Designing a nanobody against acylphosphatase

A helical tryptophan, flanked by an arginine and a second tryptophan, was the most distinctive residue of the site examined here. The target was acylphosphatase from Actinomycetes, and the binder was a 118-residue nanobody. All structures and changes in binding came from prediction, not measurement.

Target sequence: MQPVRLEVLVSGDVQGVGFRWWTRSQAVALGLQGSARNLADGRVAIVAVGPAEKCQQLLDSLGLSDAPGRVRSVDPTWAEVGADGDVPPGFVTG

Starting nanobody: QVQLVESGGGLVQAGGSLRLSCAASGFTLNTYTTAWFRRAPGKEREFVAAISPDGGSTFYTDSVKGRFTISRDHAKNTVSLQMNSLRPEDTAVYYCATDRKGPNDDYWGQGTRVTVSA

Predicted structure:
């Protein structure tokens, strides 16, 4: 089946606390490609590409107390994967 | 100049122990979450353990819980990973890293090799 693209903006105390690394660990366990990046405004931008159910599981996990730091809001956007693939192989942090 | 240097790797038999150390120069580790990652041959880097800046919170990947312990020494500006009950699947290059704020890249060490023989 075709993969989907999930984009998430995460607000809170989420930079410098291991949150991107934790997110990568969750995504890799789910077989997702994508990235987690710090934004200059203090948010973390997540891109996940893979089966919709696995992307949803990642999204659900972002609000759980197991994540490092303090998540205050999670703002998802769902999209189709582009024809050229706009996601690097694997799941990276940056 | 900012550096992270890992040490303490080596060859050890299954069931044995090693203690890895990550030393920072040019900055203090107590302002950042510090983590250990590992990369086995032919695999991607995976998270192993992390410790909060004040040392009050620790996190471990499931496969090392109960066997590995991450700790800080503020006076020496180091973070350590005590690895007990080692298994061959723990064989990897182990990397120390700090999680930074803002869009800058994280600091990473060059790695220390751990080989666990059967």
């Amino acid at each position: 089946m075709q993969p989907v693209r999930l984009e998430v903006l995460v607000s809170g105390d989420v930079q410098g606390v291991g949150f991107r690394w934790w997110t990568r660990s969750q995504a890799v366990a789910l077989g997702l490609q994508g990235s987690a990046r710090n934004l200059a405004d203090g948010r973390v931008a997540i891109v996940a590409v893979g089966p919709a159910e696995k992307c949803q599981q990642l999204l659900d996990s972002l609000g759980l107390s197991d994540a490092p730091g303090r998540v205050r809001s999670v703002d998802p956007t769902w999209a189709e994967v582009g024809a050229d693939g706009d996601v690097p192989p694997g799941f990276v942090t940056g | 100049q900012v550096q992270l240097v890992e040490s303490g790797g080596g060859l050890v038999q299954a069931g044995g122990s090693l203690r890895l150390s990550c030393a920072a120069s040019g900055f203090t580790l107590n302002t950042y979450t510090t983590a250990w990652f590992r990369r086995a041959p032919g695999k991607e880097r995976e998270f192993v353990a992390a410790i909060s800046p004040d040392g009050g919170s620790t996190f471990y990947t499931d496969s090392v819980k109960g066997r590995f312990t991450i700790s800080r020494d503020h006076a020496k500006n180091t973070v350590s990973l005590q690895m007990n009950s080692l298994r061959p699947e723990d064989t990897a290059v182990y990397y120390c890293a700090t999680d930074r704020k803002g869009p800058n890249d994280d600091y990473w060490g060059q790695g220390t090799r751990v080989t666990v023989s059967a």

Numbering ran sequentially along each chain, not by an antibody scheme. Mutations were always made in the best nanobody so far, the working design.

The first design put tyrosine in place of Asp106, in CDR3, the third binding loop, and predicted binding was about the same. Neither it nor the starting nanobody could be placed confidently on the target, and the start remained the working design.

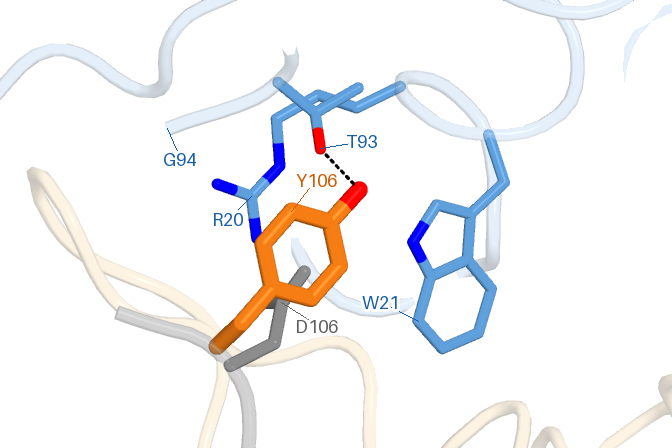
Tyrosine (new side chain, orange) in place of Asp106 (old side chain, gray), with target Arg20, Trp21, Thr93 and Gly94 in blue. These views use one predicted model apiece and draw its polar contacts as dashes; the text follows the consensus of the predictions, so the two can differ.

Valine in place of Thr33 in CDR1, with serine in place of Pro103 in CDR3, was neither favored nor disfavored by the calculation. Valine kept threonine's branched shape without its hydroxyl, and the nanobody's position stayed uncertain.

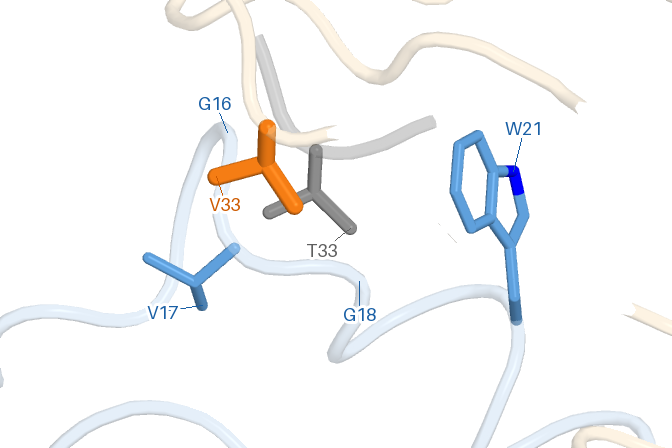
Valine in place of Thr33, with target Gly16, Val17, Gly18 and Trp21.

Tyrosine in place of Arg100 and lysine in place of Asp106, both in CDR3, made a poorer predicted binder. The pair rearranged the loop's charges, but no reliable contacts explained the loss, and neither mutation could be blamed alone.

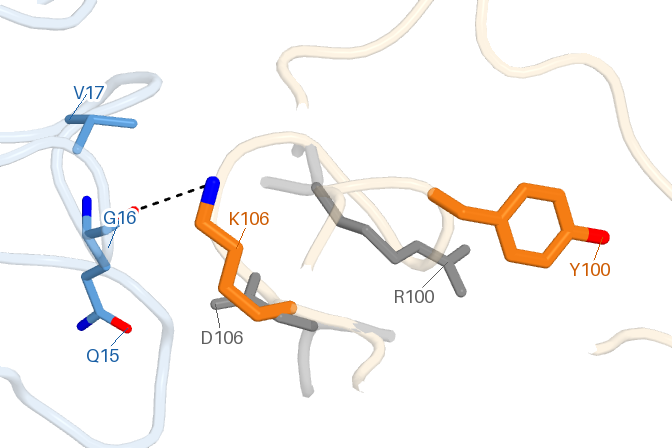
Tyrosine in place of Arg100 and lysine in place of Asp106, with the old binder laid onto the new pose and target Gln15, Gly16 and Val17 drawn.

Lysine in place of Ala35, at the end of CDR1, was predicted to destabilize the complex. A long, charged side chain may have fitted badly where a methyl group had been, though the geometry was too uncertain to tell.

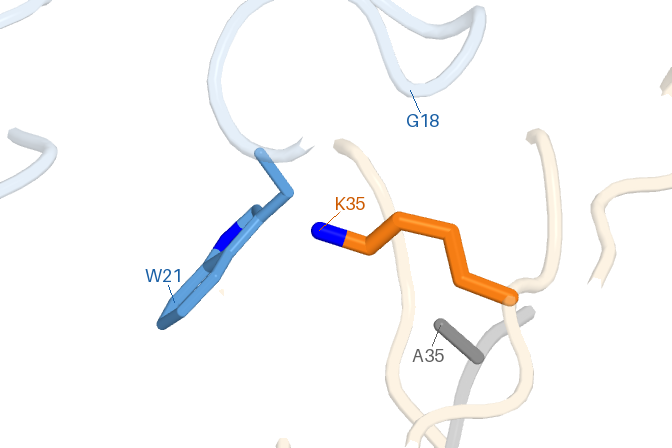
Lysine in place of Ala35, with target Gly18 and Trp21.

Serine in place of Arg100 left predicted binding essentially unchanged. This design did settle into a definite position, with Ser100 hydrogen-bonding to the target's Gly16, backbone to backbone, and to its Arg20 and Asn38. A clearer picture brought no advantage, however, and the mutation was not kept.

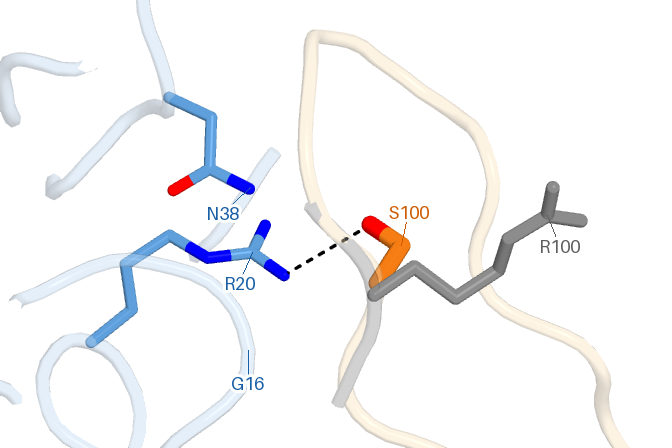
Serine in place of Arg100, with target Gly16, Arg20 and Asn38.

Threonine in place of Asp106 was neutral in the calculation. It removed a negative charge from CDR3 without resolving how the proteins met.

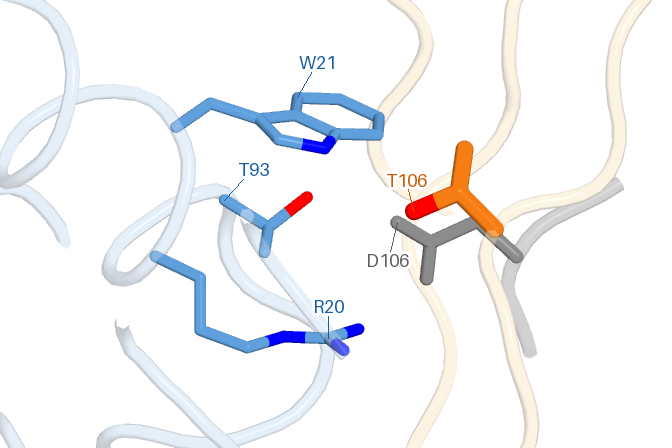
Threonine in place of Asp106, with target Arg20, Trp21 and Thr93.

Glutamate in place of Asp99, in CDR3, gave a comparable predicted binder. The acid reached one carbon farther, but no contacts could be assigned with confidence.

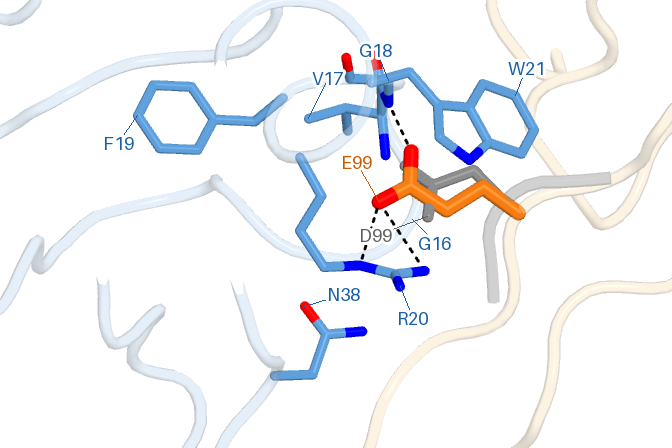
Glutamate in place of Asp99, with target Gly16 through Trp21 and Asn38.

Glutamate in place of Phe59 in CDR2, together with tyrosine in place of Asp106, hardly altered predicted stability. One loop lost an aromatic ring and another gained one, and the docking remained unsettled.

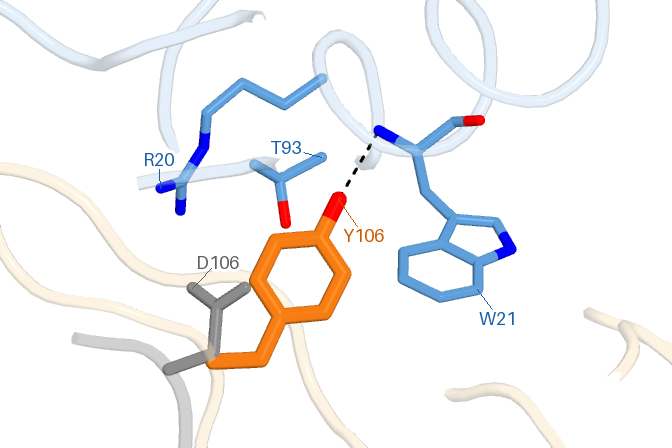
Tyrosine in place of Asp106, with target Arg20, Trp21 and Thr93.

Glycine in place of Lys101 made little difference to the prediction. It removed a positive charge and probably loosened CDR3, again without a dependable placement.

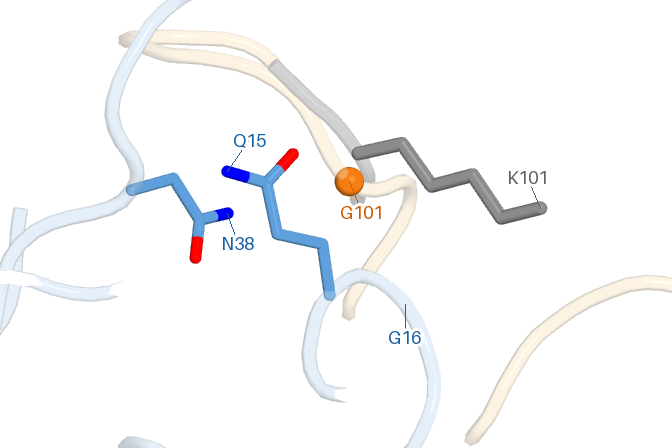
Glycine in place of Lys101, with target Gln15, Gly16 and Asn38.

Methionine in place of Thr98, at the base of CDR3, was predicted to bind about as well as the start. This nanobody could be placed, but Met98 only grazed the target's Trp21. The working design was still the starting sequence.

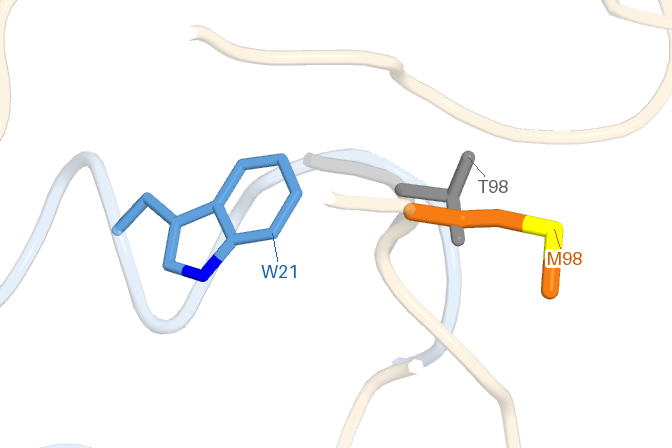
Methionine in place of Thr98, with target Trp21.

Alanine in place of Thr33 made a better predicted binder and became the working design. The previously uncertain complex was now well defined, with Ala33 forming a backbone-to-backbone hydrogen bond to the target's Gly16 and resting against its Val17. Threonine and the earlier valine both branch close to the backbone, so the smaller alanine plausibly let the two main chains approach.

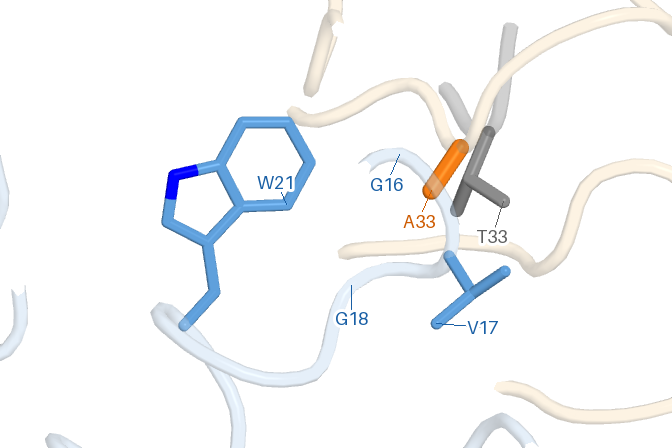
Alanine in place of Thr33, with target Gly16, Val17, Gly18 and Trp21.

Glycine in place of Asp99 left predicted stability about level and was not kept. Asp99 had lain against the target's Gly16, Gly18 and Trp21, hydrogen-bonded to the backbone of its Val17 and Gly18, and formed a salt bridge with its Arg20. Glycine merely brushed Arg20 and Trp21. New contacts may have compensated: the nanobody's Tyr32 and Ala33 met target Gly16 and Trp21, respectively, and its Arg100 gained a backbone hydrogen bond to Gly16.

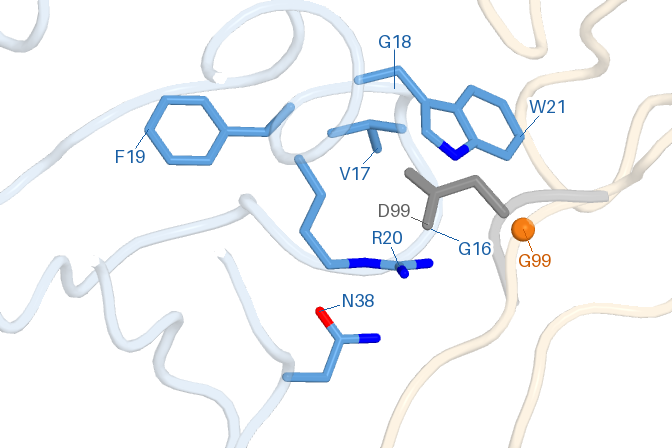
Glycine in place of Asp99, with target Gly16 through Trp21 and Asn38.

Leucines in place of both Thr98 and Asp99 were disfavored by the calculation. Position 98 lost its faint contact with target Trp21, while Leu99 leaned on target Gly16 and Val17 but could not replace the acid's polar bonds. The nanobody's Trp108 reached Trp21, but its Ala35 left that ring and its Ala33 lost both Gly16 and Val17. The pair seemed to have dislodged CDR1, though the two effects could not be separated.

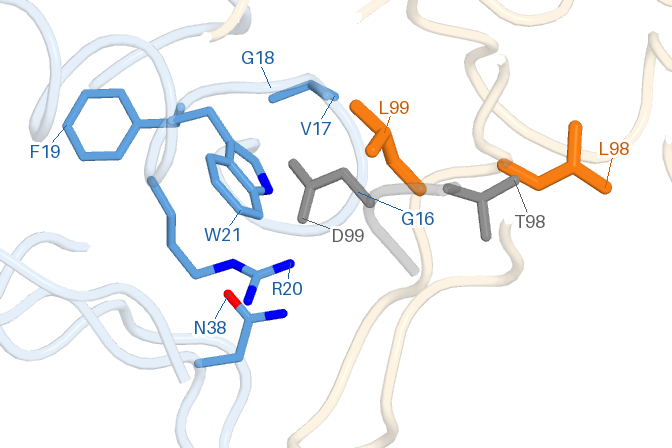
Leucines in place of Thr98 and Asp99, with target Gly16 through Trp21 and Asn38.

Tyrosine in place of Asp106, now alongside Ala33, was predicted to stabilize the complex greatly and was carried forward. Aspartate had made a salt bridge with the target's Arg20. Tyrosine instead lay against target Arg20 and Trp21 and hydrogen-bonded to Trp21 and Thr93, as suited a flat ring with a polar tip. The nanobody's Tyr32 and Arg100 also engaged target Gly16, while its Asp99 lost packing against Gly18. The same mutation had been neutral in the starting nanobody, which suggested that it needed the positioning supplied by Ala33.

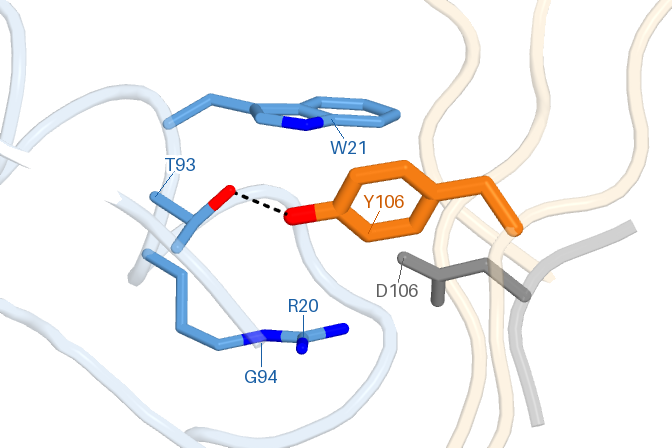
Tyrosine in place of Asp106, with target Arg20, Trp21, Thr93 and Gly94.

Isoleucine in place of Phe59 gave an equivalent predicted binder and was set aside. Phenylalanine had contacted the target's Trp21, Trp22 and Pro68. Isoleucine kept both tryptophans but lost the proline, and the nanobody's Ala50 gained contact with Trp21. A hydrophobic side chain without a ring apparently sufficed.

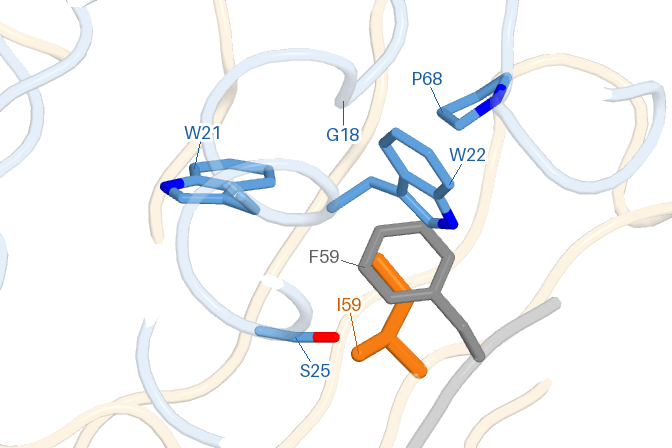
Isoleucine in place of Phe59, with target Gly18, Trp21, Trp22, Ser25 and Pro68.

Serine in place of Asp99 made a far poorer predicted binder. Serine still touched the target's Trp21, but a hydrogen bond replaced the salt bridge to Arg20, and the bonds to the target backbone at Gly16, Val17 and Gly18 disappeared. The nanobody's Phe59 lost Trp21, and a new salt bridge from its Asp105 to Arg20 did not make up the difference. One hydroxyl probably could not hold that loop as a carboxylate did. Glycine may have escaped this penalty, in an earlier working design, by gaining contacts to Gly16 that were already present here.

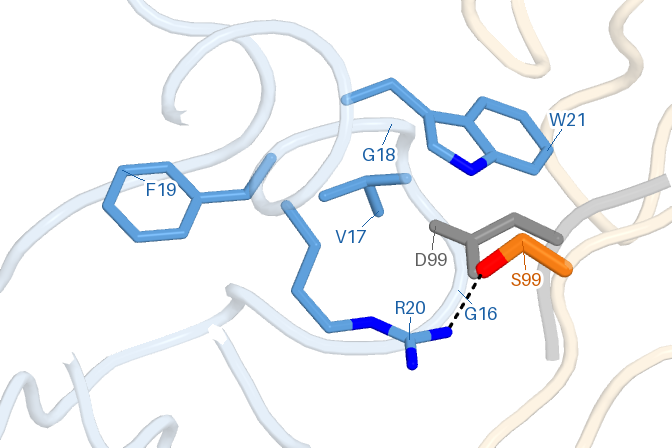
Serine in place of Asp99, with target Gly16 through Trp21.

Leucine in place of Tyr32 in CDR1, with valine in place of Pro103 in CDR3, was favored by the calculation, and both entered the working design. Leu32 made less contact with target Gly16 than tyrosine had. Pro103 had only skimmed target Asn38 and Ala40, whereas Val103 made a backbone hydrogen bond to Asn38, replacing one from the nanobody's Gly102. The nanobody's Lys101 also met target Gly16, and its Asn104 hydrogen-bonded to target Arg20. Proline lacks a backbone NH, so replacing it may have let CDR3 settle better, but neither mutation was tested alone.

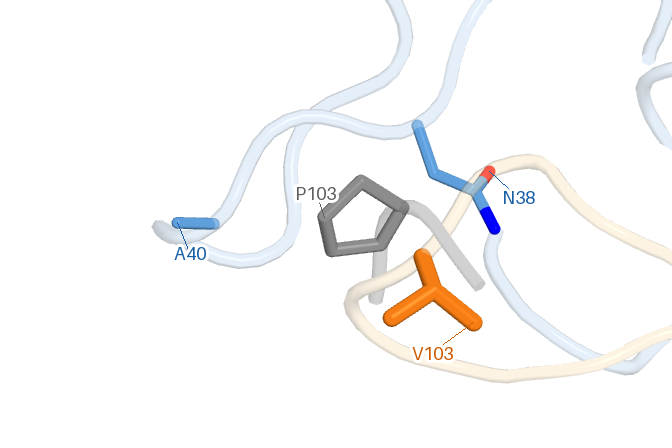
Valine in place of Pro103, with target Asn38 and Ala40.

Glycine in place of Thr34, in CDR1, had no clear effect on predicted binding and was not adopted. Both residues made only glancing contact with the target's Trp21, and a new contact between that ring and the nanobody's Ala97 brought no evident benefit.

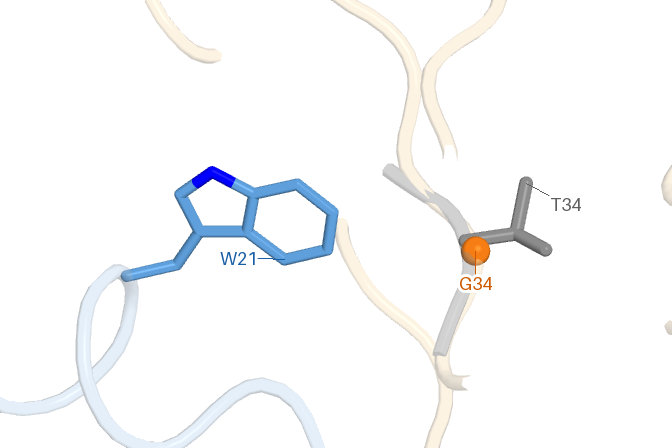
Glycine in place of Thr34, with target Trp21.

The best design overall carried Leu32, Ala33, Val103 and Tyr106. It was a far better predicted binder than the start, with a confidently modelled interface.

Final nanobody: QVQLVESGGGLVQAGGSLRLSCAASGFTLNTLATAWFRRAPGKEREFVAAISPDGGSTFYTDSVKGRFTISRDHAKNTVSLQMNSLRPEDTAVYYCATDRKGVNDYYWGQGTRVTVSA

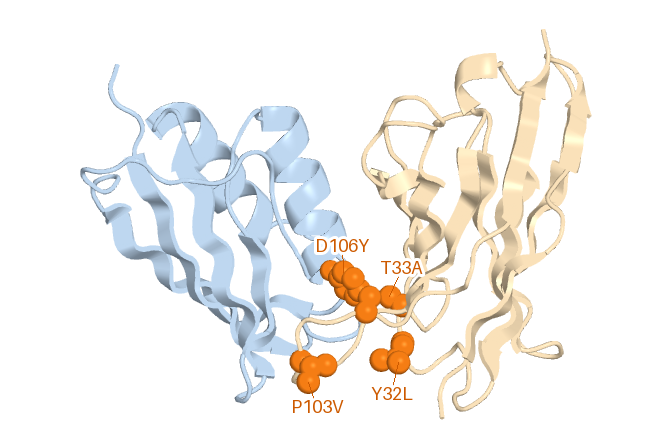
The whole final complex, with the target pale blue, the binder pale orange and side chains that differ from the start as orange spheres.

The predictions favored a binder that gripped the backbone of the target's Gly16 to Gly18 loop. This called for a small side chain at nanobody position 33, where alanine did best, and aspartate at 99, which also paired with target Arg20. With those in place, tyrosine was favored at 106, against target Arg20, Trp21, Thr93 and Gly94. The nanobody's Ala35, Phe37, Phe47 and Phe59 gave Trp21 a hydrophobic surround, with isoleucine tolerated at 59. Its residues 100 to 104 added hydrogen bonds, largely through their backbone, to target Gln15, Gly16, Arg20 and Asn38, and valine at 103 was favored jointly with leucine at 32. The calculations argued against serine at 99, paired leucines at 98 and 99 and, at least in the starting nanobody, lysine at 35 or tyrosine at 100 combined with lysine at 106.